Q: The target is bacterial peptidyl-tRNA hydrolase: MQSKFPSFNDIDIIIALGNPGSEYAHTYHNAGALFVRFLRESSFATPPAIESLGVFMNVSGPAVKKILKKDGVKPERMLLVHDDVDIPVGEYKLSFGSGAAGHHGVESTIETLGTKDFWRLRIGIAKTIETHEGTFIKLKADTYVLKHISQADNTLLQGAFEKAAEQLNA

The starting nanobody, numbered sequentially along its chain, is: EVQLVESGGRLVRTGGSLRLSCAASGSISSGYDIGWFRQAPGKEREVVALIDVGDGSTWHADFVKGRFTISRDNAKNTVYLQMNSLKPEDTAVYYCAAIIDSSGKAYWGQGTQVTVSS

Predicted complex (target, then binder):
């Protein structure tokens, strides 16, 4: 029964997914890395947190496995932090054992570890537009995932980071 | 406030070409995307192409890739959609939009009808 949410006390390591390099650092696809930076600049007492794996998103799995092996951490004690295109900007979800839903870094991690039994913090980056008729259009992730985060969205993301950290700290 | 006026929609034969224009007035910020959307009768409105006002990067939907090209003339504050190799399924009202942020705020034009005959 994994219906409860984790706290930092349930986690031995936090690992962020994202692309390396300064040109990607403040992009929607690196929202997980930005969360870890938020934690580092906060007063929260957290487990060790890795902001960057130093590899491109699609080959994240081998890097994650190497870290877990080096530190003796079981997958179920890891929190993997990444962007999620199905969750609105400003929101987040904590999940255990869920499928990758097309996220290449998560796909790589599940494949390499041979299990999906680990915690994920899914930082929402979904964007929608309202038409003048009041209907909504969801933007496809590839239109913006490598774009720099707008100031308005950064404010929403900082709010989501604070709420997620507070929940994990409970 | 941004106002957008589309033009250039008309009847064209299959395989033909057409260029749509979107004239923008008002304050356009470097944080905006401007783009083309289309809506066929009985279908949901869908994104066709986007251009980033700040860096000029473009995006095109897979169903138009290689056939349609978005571009911008900064001096005229005008965005274009060059449509080549037109098909009957491209028949739709084409809308120009300026997208402001993730809150769903956008400015829309009135639309221009494109009809592709077989």
């Amino acid at each position: 029964m994994q219906s409860k949410f984790p706290s930092f006390n349930d986690i031995d390591i936090i690992i962020a997914l994202g692309n390396p390099g300064s040109e990607y650092a403040h992009t929607y696809h690196n929202a997980g890395a930005l969360f870890v930076r938020f934690l580092r600049e906060s007063s929260f007492a957290t487990p060790p947190a890795i902001e960057s794996l130093g590899v491109f998103m699609n080959v994240s799995g081998p890097a994650v496995k190497k870290i877990l092996k080096k530190d003796g951490v079981k997958p179920e004690r890891m929190l993997l932090v990444h962007d999620d295109v199905d969750i609105p900007v400003g929101e987040y979800k904590l999940s255990f054992g869920s499928g990758a839903a097309g996220h290449h870094g998560v796909e790589s991690t599940i494949e390499t570890l041979g299990t999906k039994d680990f915690w994920r913090l899914r930082i929402g980056i979904a964007k929608t537009i309202e038409t003048h008729e009041g209907t909504f259009i969801k933007l496809k992730a590839d239109t913006y995932v490598l774009k720099h985060i707008s100031q308005a969205d950064n404010t929403l993301l900082q709010g989501a980071f604070e709420k997620a950290a507070e929940q994990l700290n409970a | 406030e941004v106002q957008l006026v589309e033009s250039g929609g008309r009847l064209v034969r299959t395989g033909g070409s057409l260029r749509l224009s979107c004239a923008a007035s008002g304050s356009i910020s470097s944080g905006y995307d401007i783009g083309w959307f289309r809506q066929a009768p009985g279908k949901e409105r869908e994104v066709v192409a986007l251009i980033d006002v700040g860096d000029g990067s473009t995006w095109h939907a897979d169903f138009v890739k290689g056939r349609f090209t978005i571009s911008r003339d900064n001096a005229k504050n005008t965005v274009y959609l060059q449509m080549n190799s037109l098909k009957p399924e491209d028949t739709a009202v084409y809308y120009c939009a300026a997208i402001i942020d993730s809150s769903g705020k956008a400015y829309w034009g009135q639309g221009t009808q494109v009809t592709v005959s077989s």

A: All structures and outcomes here are computed rather than measured, with each change judged by its predicted interface.

Q: The first round makes I100N, G104N and A106L in the nanobody. What happens?

A: G104 starts with a backbone-to-backbone hydrogen bond to target E130, A106 grazes target I129, and I100 has no steady partner. The modelled interface deteriorates sharply, so the starting design remains the template. The variant cannot be placed reliably, perhaps because larger side chains crowd the target's strand.

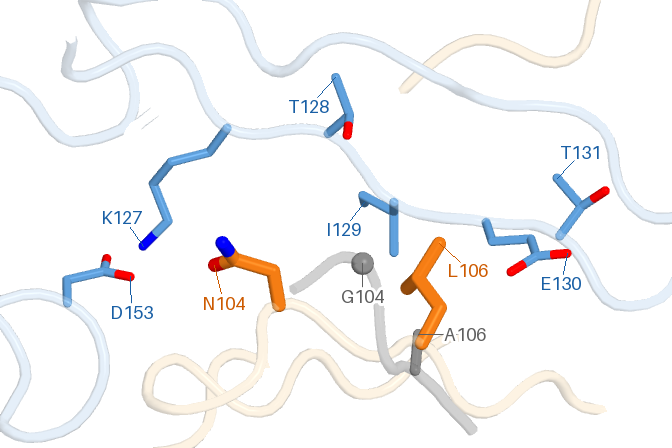
G104N and A106L overlaid on the earlier pose near target T128, I129 and E130, with old side chains gray, new ones orange and target residues blue. The close-ups each come from a single predicted structure, whose polar contacts are dashed; the discussion ignores those that don't recur across predictions.

Q: What about S57T with S102R?

A: S57 makes no consistent contact, while S102 rests on target V89 and K127 and hydrogen-bonds to target D153. The ranking is essentially unchanged, and the template stays. T57 finds no partner, R102 only brushes target D153, and binder W59 gains contact with target K140. The serine's interactions appear dispensable.

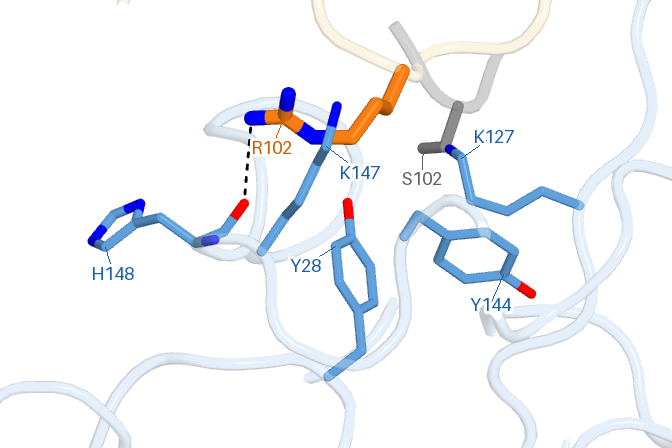
S102R near target K127, Y144 and H148, with the old binder overlaid on the new pose.

Q: And W59R with A106Q?

A: W59 in CDR2 lies against target D142 and T143, and A106 in CDR3 just reaches target I129. The result is a large predicted loss, with no dependable binding arrangement. Losing the broad aromatic face could matter, as could putting a polar amide beside isoleucine.

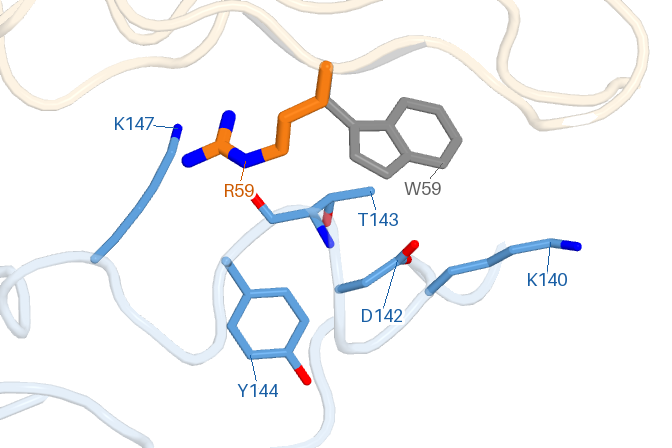
W59R overlaid on the earlier pose near target K140, D142 and T143.

Q: How do D33Q, L50Q and I100G fare?

A: D33 in CDR1 forms a salt bridge with target K147, L50 in CDR2 skims target T143, and I100 has no regular contact. The modelled interface improves greatly, and all three replacements enter the template.

Q33 hydrogen-bonds to the backbone of target T143, Q50 settles against that threonine, and G100 stays unengaged. Binder D55 now pairs with target K147, W59 meets target K140, and D101 makes a backbone hydrogen bond with target S150. Meanwhile, S102 loses its hold on target V89 and D153, and G104 its bond to target E130. Neutral amides plausibly suit the polar surface around T143, though no replacement can be credited alone.

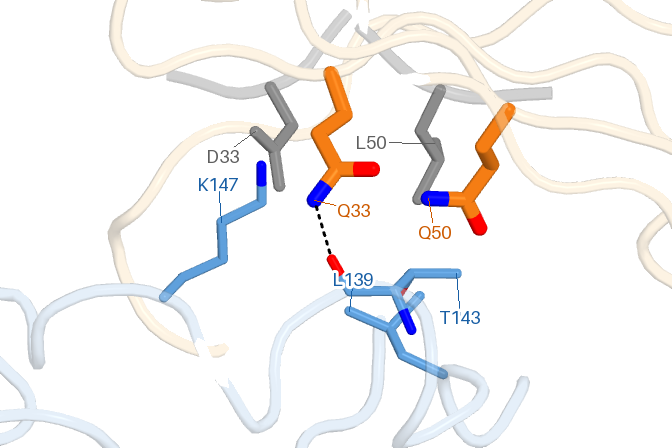
D33Q and L50Q beside target L139, T143 and K147.

Q: What comes of D52G and D55E?

A: Both CDR2 aspartates form salt bridges with target K147. This variant ranks worse and is set aside. G52 only grazes target T143, and E55 has no steady partner. Binder Q50 gains contact with target L139 and a bond to the K140 backbone, but these apparently cannot offset the lost charge pairing.

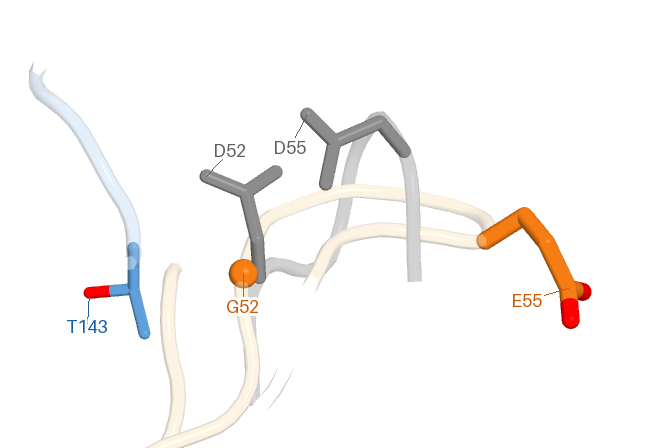
D55E and D52G near target T143, with the old binder overlaid on the new pose.

Q: What do I99L, S103A and A106S do in CDR3?

A: I99 sits against target I129 and L139, A106 also meets I129, and S103 lightly touches target T128 and D153. A large predicted loss follows, and the nanobody's placement becomes uncertain. This hydrophobic patch may be sensitive to side-chain branching or to an added hydroxyl.

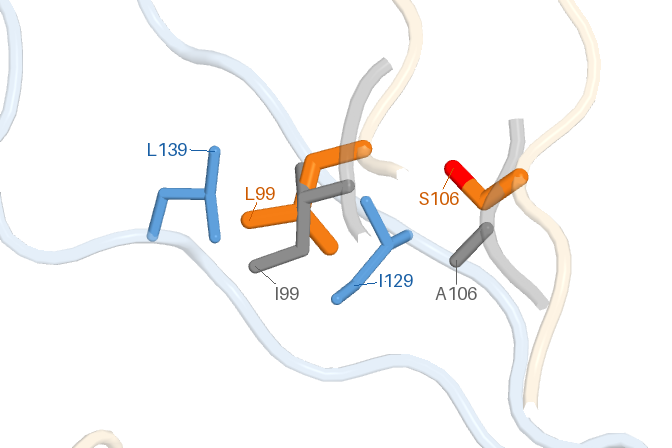
I99L and A106S beside target I129 and L139.

Q: Suppose the replacements are D52N and G104A?

A: D52 pairs with target K147, and G104 shares a backbone hydrogen bond with target T128. The design ranks far worse, with no reliable pose. Asparagine keeps roughly the shape of aspartate but removes its charge, a likely cost, although the alanine may contribute.

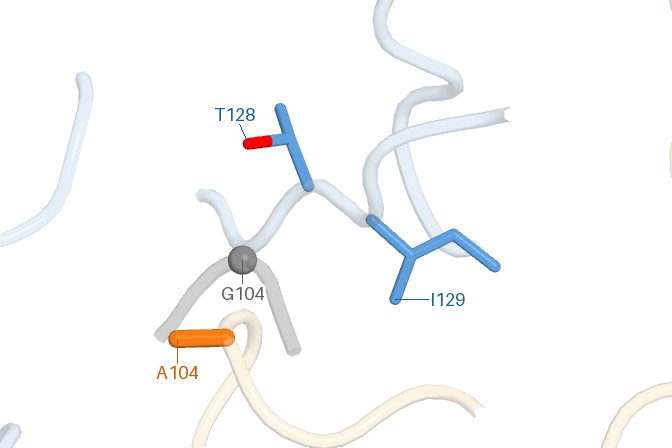
G104A beside target T128 and I129.

Q: How about D52Q, I99L and D101L?

A: D52 holds its salt bridge to target K147, I99 contacts target I129 and L139, and D101 leans on target S150 with a backbone hydrogen bond. Here the modelled interface deteriorates severely, leaving no trustworthy contacts to read. Disturbing both the charge pair and the hydrophobic patch could account for that.

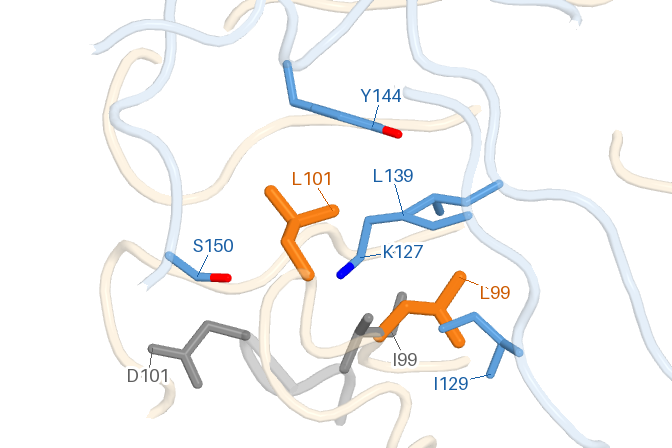
D101L and I99L near target I129, L139 and S150.

Q: What follows from D55S, S57T and G104N?

A: D55 forms a salt bridge with target K147, S57 brushes that lysine, and G104 bonds to the backbone of target T128. This round brings a predicted gain and becomes the template.

S55 has no steady contact, T57 skims target D142 and T143, and N104 lies loosely along target K127 to E130. Elsewhere, binder S30 gains a backbone hydrogen bond with target K147, Q33 a hydrogen bond to target T143, and Q50 contact with target L139, while W59 leaves T143. The benefit may come from these adjustments, since the new side chains' own contacts explain little.

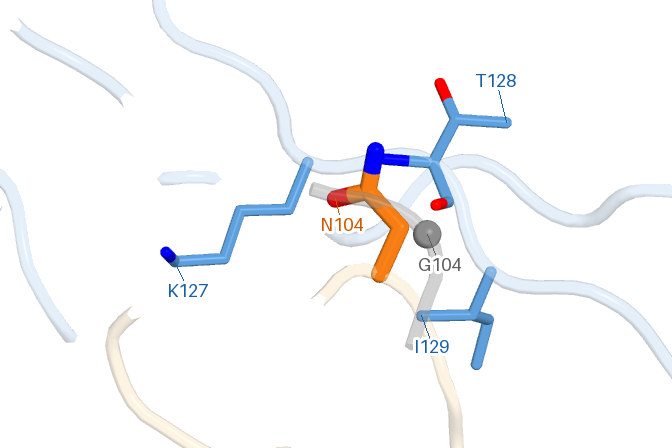
G104N beside target K127, T128 and I129.

Q: And D52P with T58Y?

A: D52 lies against target T143 and K147, still forming the salt bridge, while T58 just reaches T143. The variant ranks far worse and cannot be positioned with confidence. Proline removes the charge and constrains the backbone, either of which could unsettle CDR2, as could the bulky tyrosine.

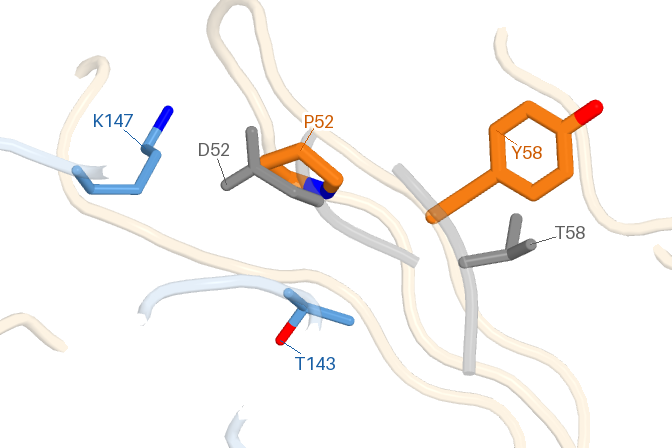
D52P and T58Y near target T143 and K147.

Q: What is the effect of S55I and N104D?

A: S55 has no regular partner, and N104 lightly touches target K127 to E130. The modelled interface deteriorates, so the template stands. I55 rests on target K147 and binder T57 bonds to the backbone of target T143, but D104 keeps only a glancing contact with target T128. An acid near target E130 may be unfavorable, though the contacts do not settle the cause.

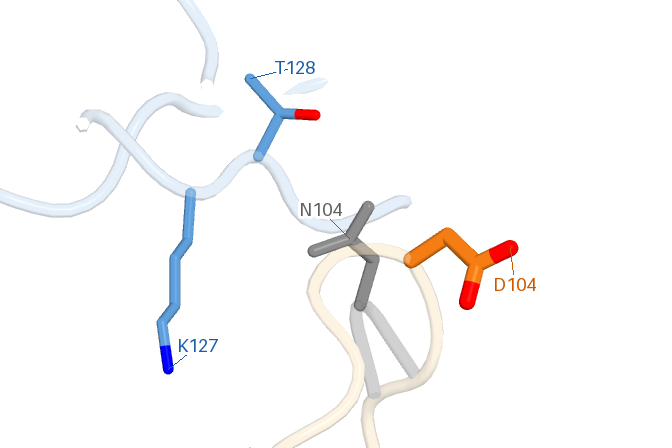
N104D beside target K127 and T128.

Q: Where do Q33F, Q50D and S55L lead?

A: Both glutamines hydrogen-bond to target T143. Q33 also lies against target T143 and Y144, while Q50 covers target L139 and K140 and bonds to the latter's backbone. S55 is unengaged. The predicted loss is large, and no convincing pose emerges. Phenylalanine cannot make the amide's hydrogen bonds, and aspartate is shorter and lacks its donor group, so the polar network probably breaks.

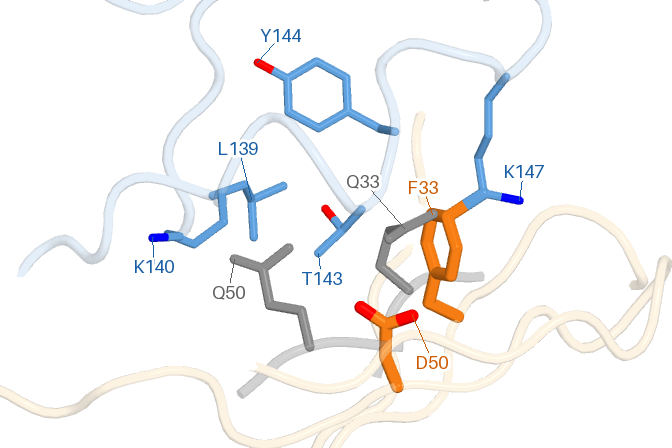
Q33F and Q50D near target L139, K140, T143 and Y144.

Q: What about Q50V with N104S?

A: Q50 links target L139, K140 and T143, and N104 skims the target's K127 to E130 stretch. This pair ranks far worse. V50 rests on target T143 without the glutamine's hydrogen bonds, and S104 grazes target T128 and E130. Binder Q33 and S30 also lose bonds to target T143 and K147, respectively. That suggests Q50 supports its neighbors, although its effect is not isolated.

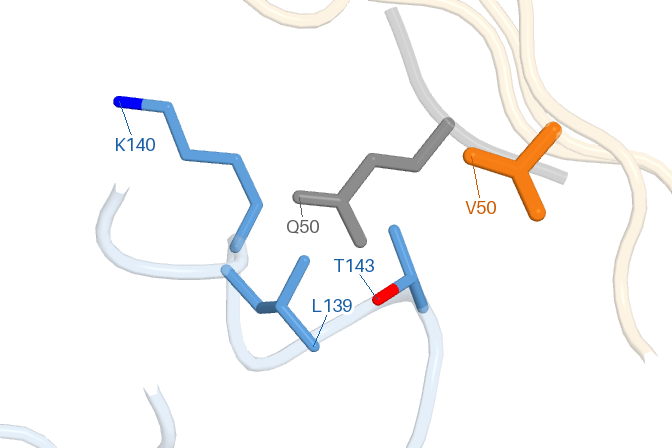
Q50V beside target L139, K140 and T143.

Q: How does the round with Q50Y, G54D and W59Q go?

A: Q50 bonds to target K140 and T143, G54 brushes target K147, and W59 lies across target K140 and D142. The modelled interface deteriorates greatly, with no dependable placement. Tyrosine may be too bulky for the glutamine's site, and Q59 would offer less packing surface than tryptophan.

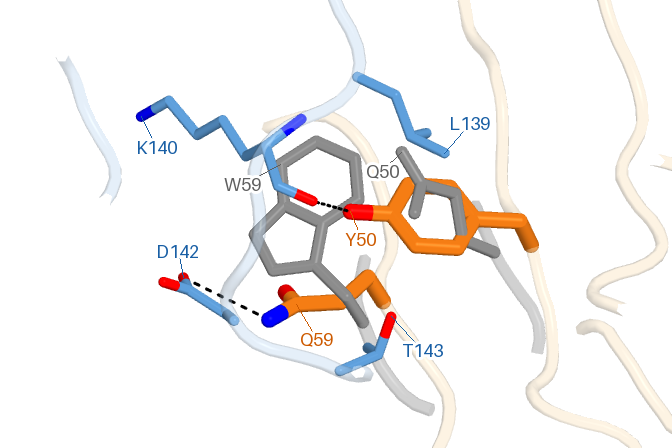
Q50Y and W59Q near target L139, K140, D142 and T143.

Q: And Y32D with I51K?

A: Y32 in CDR1 has no steady target contact, and I51 in CDR2 only grazes target T143. The design ranks better, and both replacements join the template. D32 remains unengaged and K51 touches T143 just as lightly, so the contacts do not explain the gain.

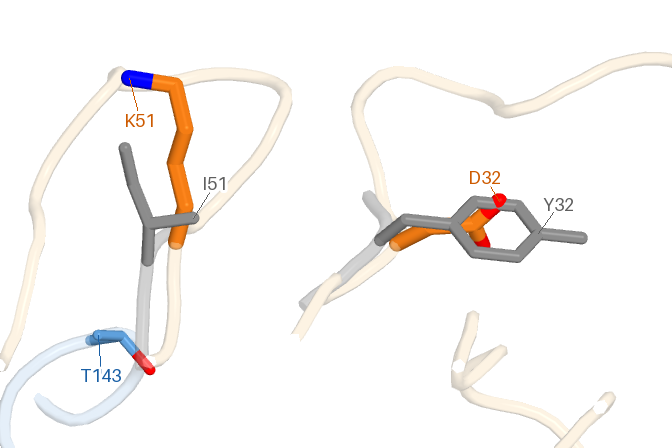
I51K and Y32D with target T143.

Q: What happens with Q50A, N104Y and A106Y?

A: Q50 engages target L139, K140 and T143, N104 runs lightly along target K127 to E130, and A106 sits against target I129. There is a large predicted loss, and the binding arrangement is unresolved. Alanine removes the amide's bonding capacity, while the tyrosines may crowd the target's strand.

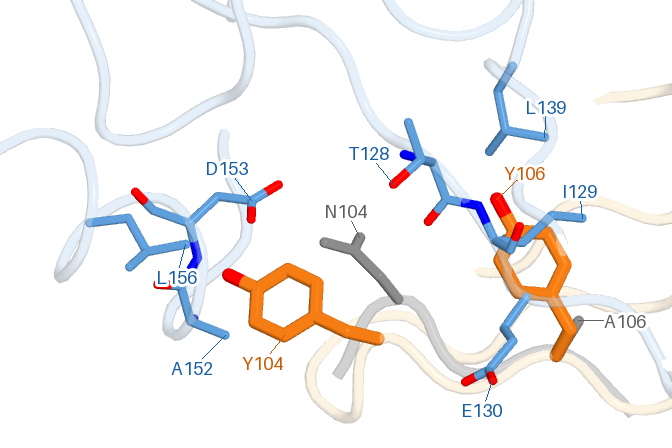
A106Y and N104Y overlaid on the earlier pose near target T128, I129, E130 and D153.

Q: How do D52R, I99Y and D101S compare with the template?

A: D52 touches target T143 and pairs with target K147, I99 meets target I129 and L139, and D101 skims target K127 and S150. The variant ranks far worse and has no reliable pose. Arginine could repel the lysine, and tyrosine may overfill the hydrophobic patch.

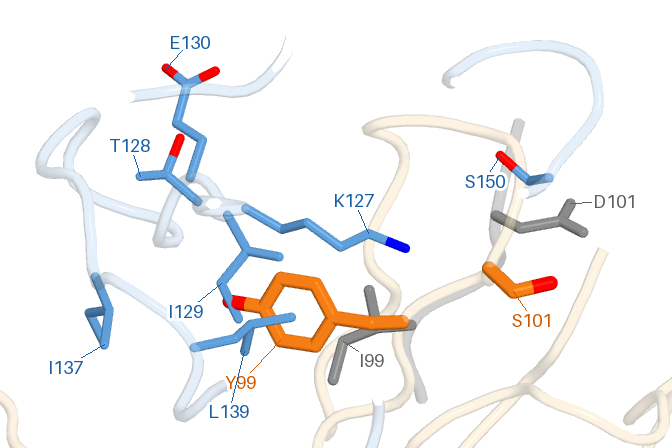
I99Y and D101S overlaid on the earlier pose near target K127, I129, L139 and S150.

Q: Which design ranks best overall?

A: The one carrying Y32D, D33Q, L50Q, I51K, D55S, S57T, I100G and G104N. It ranks far better than the start, and its interface is predicted with confidence.

Its sequence is: EVQLVESGGRLVRTGGSLRLSCAASGSISSGDQIGWFRQAPGKEREVVAQKDVGSGTTWHADFVKGRFTISRDNAKNTVYLQMNSLKPEDTAVYYCAAIGDSSNKAYWGQGTQVTVSS

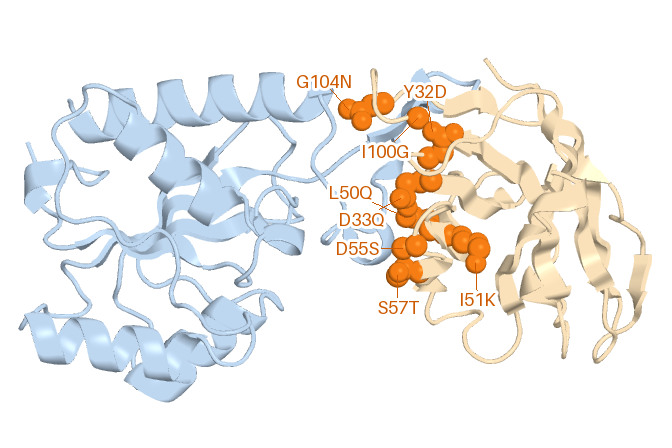
The final complex, with the target pale blue, the binder pale orange and side chains that differ from the start as orange spheres.

Q: What does this target want from a binder?

A: The predictions favor neutral hydrogen-bonding side chains around target T143. Binder Q33 and Q50 both bond to it, and Q50 also reaches the backbone of target K140. Beside them, they favor aspartate at 52 to pair with target K147 and tryptophan at 59 to cover target K140 and D142. The additional salt bridge from binder position 55 appears optional.

At the target's hydrophobic patch, the preferred design keeps I99 against target I129 and L139, with the small A106 also on I129. The framework contributes too, although no round varies these contacts. Binder F37 and W108 cover target I129 and I137, W108 bonds to the backbone of target E130, R45 pairs with target E133, Y95 meets target H132, and V47 meets target K140.

The predictions argue against removing the charge at 52, exchanging the glutamines for shorter or aromatic residues, giving up W59, reshaping I99, or making position 106 larger or polar. Every round combines replacements, so these preferences are inferred from patterns across variants, and whether any of the designs really binds remains unknown.